# Refining a helical minibinder against ribosomal protein uL10

The target is large ribosomal subunit protein uL10 from Thermotogales: MLTRKQKELLVEELSAIFEKSSLILFSDYKGLNVEQITKLRRKLREKLANGARYRVIKNSVAYLALKKAGYSVDEIEEVFSGPLAILYVEEGDPIEAIKIIYDFSKETKGLPSFKGLYLDGRFFDAEEVENLSKLPSKEQLLAMVVSGVQGPIRGFVNVLSGTLKSLLYALNAIKDKKSE

The starting binder has 93 residues and three helices: DDDDEEEDIEELIEMIELMIMIENEMEEIIEELMEAIKKIKSSGGGPDAVEAYNLIIKLRKMKKQYKKRFRSFMRKAMKSNPRIRRIFLRILQ

Modelled complex:
Amino acid sequence: MLTRKQKELLVEELSAIFEKSSLILFSDYKGLNVEQITKLRRKLREKLANGARYRVIKNSVAYLALKKAGYSVDEIEEVFSGPLAILYVEEGDPIEAIKIIYDFSKETKGLPSFKGLYLDGRFFDAEEVENLSKLPSKEQLLAMVVSGVQGPIRGFVNVLSGTLKSLLYALNAIKDKKSE
Amino acid sequence: DDDDEEEDIEELIEMIELMIMIENEMEEIIEELMEAIKKIKSSGGGPDAVEAYNLIIKLRKMKKQYKKRFRSFMRKAMKSNPRIRRIFLRILQ
Repeated sequence: MLTRKQKELLVEELSAIFEKSSLILFSDYKGLNVEQITKLRRKLREKLANGARYRVIKNSVAYLALKKAGYSVDEIEEVFSGPLAILYVEEGDPIEAIKIIYDFSKETKGLPSFKGLYLDGRFFDAEEVENLSKLPSKEQLLAMVVSGVQGPIRGFVNVLSGTLKSLLYALNAIKDKKSE
Repeated sequence: DDDDEEEDIEELIEMIELMIMIENEMEEIIEELMEAIKKIKSSGGGPDAVEAYNLIIKLRKMKKQYKKRFRSFMRKAMKSNPRIRRIFLRILQ
């Protein structure tokens, strides 16, 4: 049980962390044992070193810290009900952190369960965690655009556009002659 | 007989116009995607990456939809009277 002063210091610490964080993911840790939480923390450390943390935080502390950090937490009050653990990322790729916790949850019979997340200040609900976990890395995304969009799709559209217009002109010409 | 040809011509025109609308939308999305890519290169922000990925997925779906509509159009054109079919085959060469 924290004293009022201890709670205020923790709120200030977490507020500073959340201001720097590119990811703040809310989860319910109910059902996870110590070994499982330790395993999740180790997986996060292996990929993100000290850039990511998974912490059990009291709802009142998390709410106040996020509100102090400038987040519109009143719109997501349901997140702060029940057991809460937060994955936050201050350094490194937030998408990698999402992938790690999503994959962990799949391997661990759906635990932790997700309550939603902030990614670079934008809120995404729990249902979107899977979709976000499938995002390519920055480098992969740029490669997809170069190899998959600029050539194959743009070239495809350019080739067919002229053909369709020619067919349209031919059909209209036939139609106009029938009207005469 | 003349009513059948006129009806086929109007249907084929409508199919082409829908495909042209899809083409125009795809070009707009490509430009939007290129803007998102610029932001990712300069800042690396997570929301811009989400937008870019969603636009890529949308473009892939639209390309599939376009291909299906083109095949349907070609089937309709090839089943039309021989005059229309001959003109289309000449243009598609």

The site is a long, mostly helical surface, running from target L135 to K178, with a neighboring patch around D120 and F124. Leucines and valines supply much of it, interspersed with charged residues such as K138, R154 and K178. All structures and outcomes here come from computation, and none from experiment.

Each variant is compared with the reference, the best design so far. Swaps are always in the binder, and any residue numbered above 93 belongs to the target.

## 1. I16→F + I91→V

The I16→F + I91→V variant's predicted affinity is lower than that of the reference, the starting design. Binder I16, in helix 1, lies against target L164, L167 and L168, while I91, in helix 3, meets S166 and L167. The variant cannot be placed reliably on the target. A rigid ring may crowd the leucines, but the two swaps are not separated here.

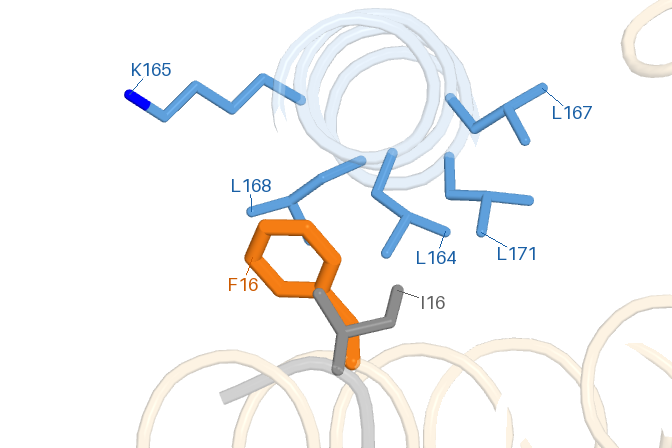
I16→F near target L164, L167 and L168, with the old side chain gray, the new one orange and target residues blue. These views use one predicted model apiece and draw its polar contacts as dashes; the description keeps to bonds found in a majority of the models.

## 2. M34→Q + I40→Q + R83→V

With M34→Q + I40→Q + R83→V in place, modelled binding is weaker than for the reference. In helix 1, M34 rests on target V145 and Q150, and I40 on K138; R83 in helix 3 only grazes I174. No dependable bound structure emerges. Making the interface more polar around position 40 could be costly, though no single swap can be blamed.

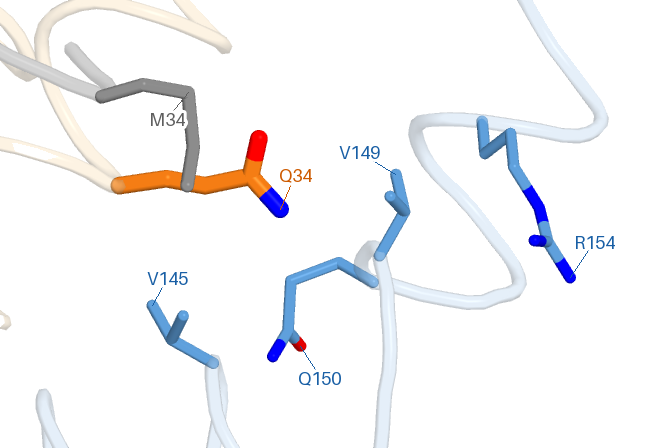
M34→Q beside target V145, V149, Q150 and R154.

## 3. I37→H

For I37→H, the computed verdict is inconsequential. Histidine keeps this helix 1 position's contacts with target L142 and V145 and adds V146, while small gains and losses appear elsewhere. The ring seems to cover the hydrophobic patch about as well as isoleucine, and the reference stays.

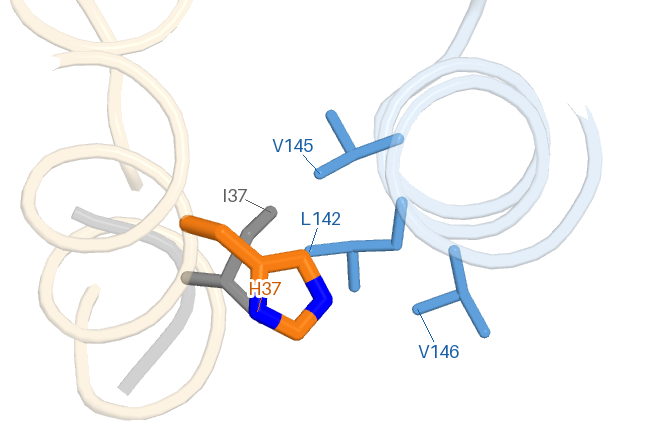
I37→H with target L142, V145 and V146.

## 4. G44→K + L59→H + R83→Y

The G44→K + L59→H + R83→Y variant is predicted to have lower affinity than the reference. Loop residue G44 has no consistent partner and R83 is peripheral, but L59 in helix 2 sits against target V149. The variant's binding mode is uncertain. Putting a polar ring in that nonpolar contact is one possible cause among the three changes.

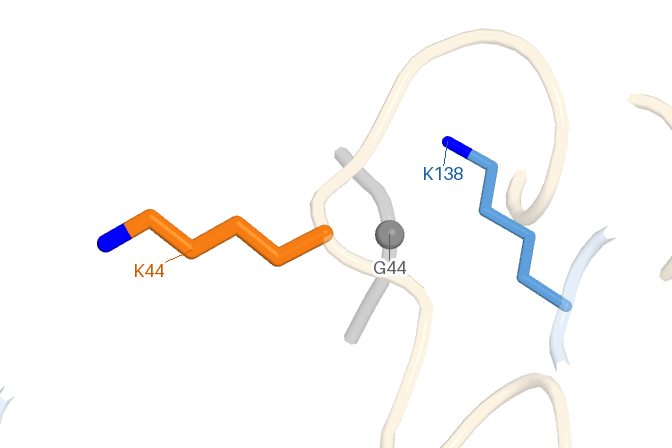
G44→K near target K138, with the variant laid onto the earlier design's pose.

## 5. F70→V + L92→M

With F70→V + L92→M in place, predicted binding is about the same as for the reference. Shortening F70 in helix 2 gives up its contact with target L164. In helix 3, M92 settles against T163, which leucine only brushed. The effects may cancel or may both be small, and neither swap is kept.

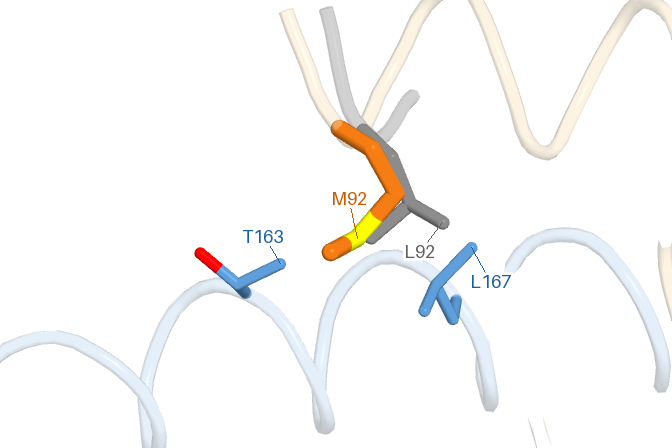
L92→M beside target T163 and L167.

## 6. D2→V

The D2→V swap is computed to make no real difference. At the start of helix 1, D2 forms a salt bridge and a backbone hydrogen bond with target K178; valine makes only glancing contact. An exposed ion pair at a chain end probably contributes little, especially as binder E5 also pairs with K178. The reference is unchanged.

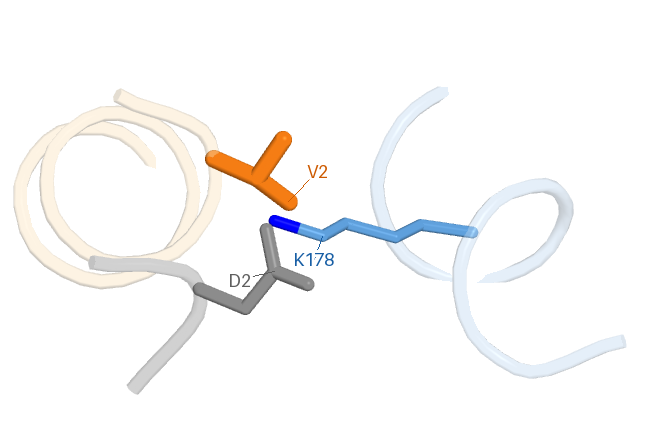
D2→V next to target K178.

## 7. L33→K + L92→T

Predicted affinity for the L33→K + L92→T variant falls below that of the reference. L33 in helix 1 covers target V145 and V149, whereas L92 is at the fringe, near T163 and L167. The model finds no convincing placement for the variant. Burying a charge against two valines is the likelier problem, although it is not tested alone.

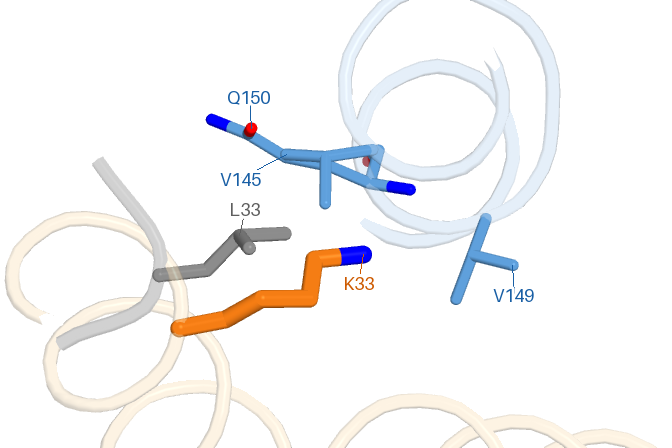
L33→K near target V145, V149 and Q150.

## 8. E23→D

With E23→D in place, modelled binding roughly matches the reference. The shorter acid in helix 1 still lies against target V157 and S161 but loses the hydrogen bond to S161. That bond appears dispensable, perhaps because water can replace it. The swap is not carried forward.

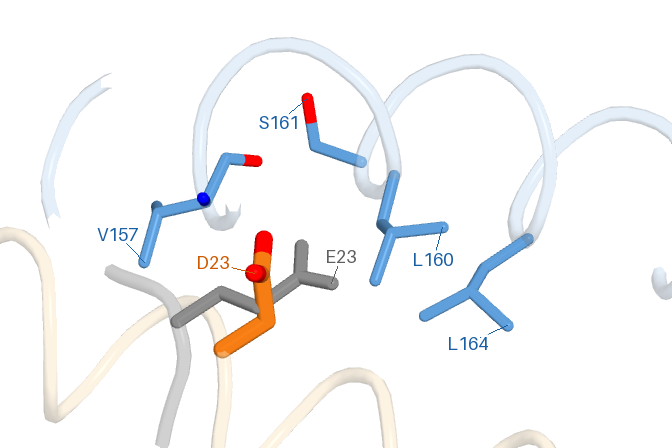
E23→D among target V157, L160, S161 and L164.

## 9. E27→K + E31→D + L33→M

For E27→K + E31→D + L33→M, all in helix 1, the predicted effect is negligible. K27 gains contact with target V157, D31 loses glutamate's salt bridge to R154, and M33 preserves the packing against V145 and V149. Methionine's tolerance here, unlike the lysine variant, fits a preference for nonpolar side chains at 33. The reference stands.

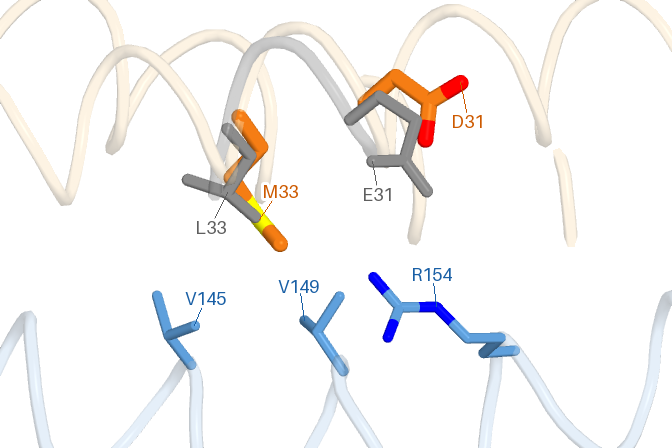
L33→M and E31→D with target V145, V149 and R154.

## 10. M34→I + G44→R + I87→V

The M34→I + G44→R + I87→V variant's computed affinity is about level with the reference's. I34 loses methionine's packing against target V145 and only skims Q150 and R154. R44 brushes the target around P94 and D120, and V87 in helix 3 loosens the contact with I174. These looser contacts apparently cost little, but none of the swaps is retained.

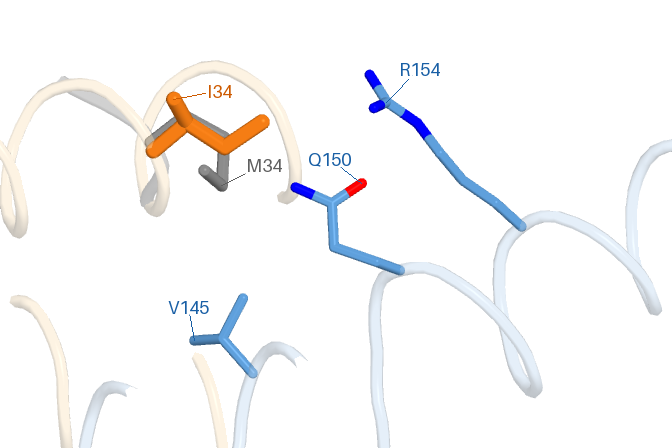
M34→I near target V145, Q150 and R154.

## 11. A49→M

With A49→M in place, binding is predicted to be stronger than for the reference. Alanine in helix 2 scarcely reaches target L135 and L141. Methionine extends to S137, K138 and L141, and nearby binder P47 gains contact with R122. A long, flexible, nonpolar side chain plausibly fills space that alanine leaves empty. This variant becomes the reference.

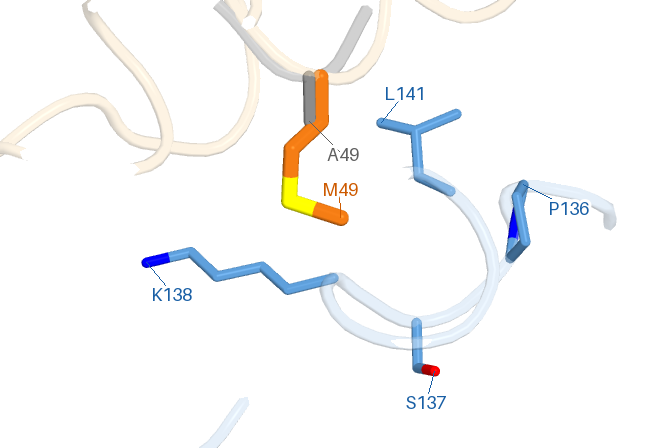
A49→M with target P136, S137, K138 and L141.

## 12. P47→L + Y53→W + R86→N

The computed verdict on P47→L + Y53→W + R86→N is neutral. In helix 2, L47 spreads beyond proline's contact with target R122 to L119, D120 and F124. W53 keeps tyrosine's partners, L135, P136, L141 and M144, and position 86 stays off the interface. However, binder I56 and L59 lose contacts with M144, V145 and V149, which may offset the gain. The A49→M design remains the reference.

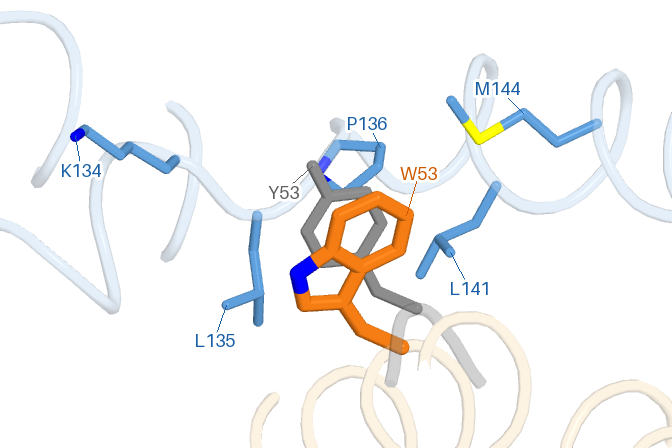
Y53→W against target K134, L135, P136, L141 and M144.

## 13. I37→A + Y53→H + I91→V

The I37→A + Y53→H + I91→V variant is expected to bind about as tightly as the reference and is set aside. A37 loses target L142, which binder I40 picks up, and H53 loses M144 while holding its other partners. V91 keeps S166 and L167. Its tolerance here points toward I16→F as the trouble in variant 1, although the backgrounds differ.

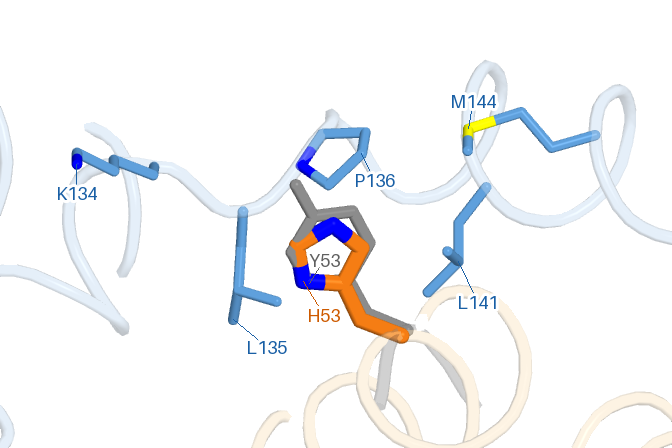
Y53→H against target K134, L135, P136, L141 and M144.

## 14. I20→F + M34→E + P47→L

With I20→F + M34→E + P47→L in place, modelled binding is stronger than for the reference. F20 in helix 1 adds target K165 to isoleucine's contact with L164. E34 trades packing against V145 for contact with Q150 and a salt bridge to R154. L47 lies across D120, R122 and F124, with a backbone hydrogen bond to D120.

Broader coverage and a complementary charge could each help, and the credit cannot be divided; P47→L also appeared in neutral variant 12. All three swaps join the reference.

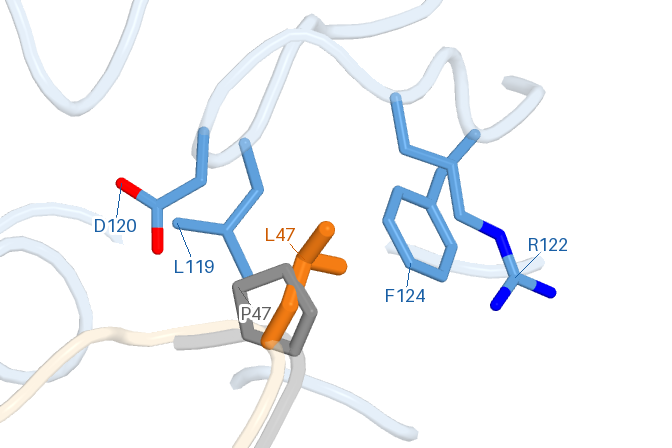
P47→L over target L119, D120, R122 and F124.

## 15. D2→N + I30→F

For D2→N + I30→F, the predicted effect is beneficial. N2 gives up aspartate's bonds to target K178. In helix 1, I30 contacts only R154, whereas F30 also reaches the nonpolar V149 and I153. Because removing the charge at position 2 was neutral in variant 6, the ring is the likelier source of the gain. Both swaps are carried forward.

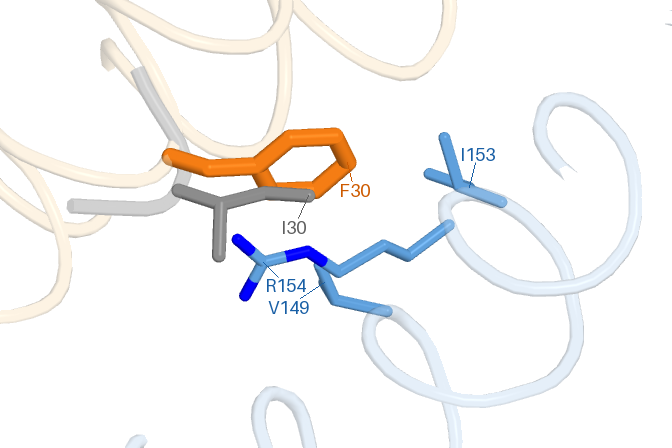
I30→F with target V149, I153 and R154.

## 16. E6→K + G46→N

The E6→K + G46→N variant's predicted affinity is higher than the reference's. Position 6 in helix 1 remains marginal, grazing target S179 instead of K178. In helix 2, G46 offers D120 only a backbone hydrogen bond; N46 hydrogen-bonds to D120 and also rests against L119. Binder V50 gains contacts with F124 and L132, while L47 loses its bond to D120 and M49 shifts partners. Better seating of this helix end may explain the result, though the swaps are not tested separately. Both are kept.

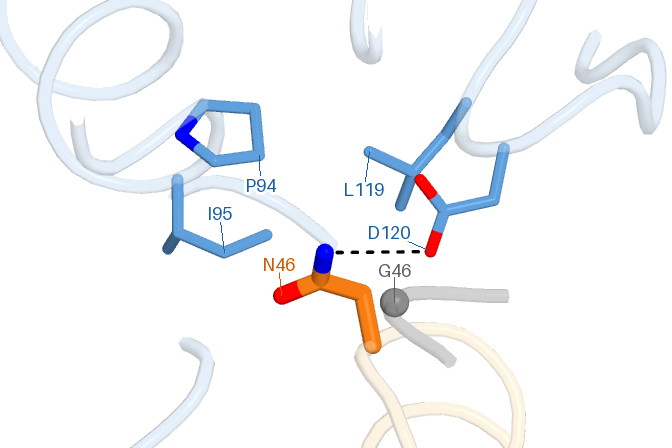
G46→N near target P94, I95, L119 and D120.

## What this target wants from a binder

The best design is variant 16: DNDDEKEDIEELIEMIELMFMIENEMEEIFEELEEAIKKIKSSGGNLDMVEAYNLIIKLRKMKKQYKKRFRSFMRKAMKSNPRIRRIFLRILQ

It carries D2→N + E6→K + I20→F + I30→F + M34→E + G46→N + P47→L + A49→M. Its interface is modelled with confidence, and it is predicted to bind far better than the starting design.

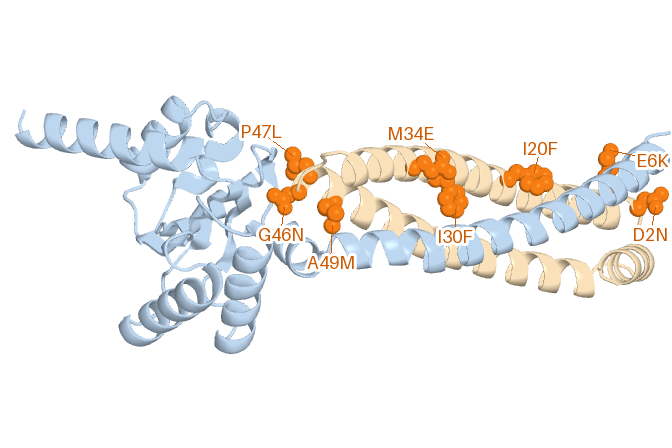
The final complex, with the target pale blue, the binder pale orange and side chains that differ from the start as orange spheres.

The predictions favor a long nonpolar face. Binder I9, L12, I13, I16, F20, F88 and I91 cover the target's leucines from L164 to L171, while F30, L33 and I56 cover V145, V149 and I153. Aromatic rings at 20 and 30 both feature in improved variants. The clearest single lesson is a long nonpolar side chain at 49, reaching target L141. Beside it, position 53 accepts any of the three rings tried.

Near target L119 to F124, the favored design has a hydrogen-bond donor at 46 for D120 and a leucine at 47. It also places acids at 27 and 34 against target R154. The polar bonds made by positions 2, 23 and 31 seem expendable, and 37 tolerates both histidine and alanine.

The models argue for caution with a ring at 16, a charge at 33, or polar residues at 40 and 59, and both variants that replace R83 also fare worse. Each of these warnings comes from combined swaps, so it identifies a suspect without proving the cause.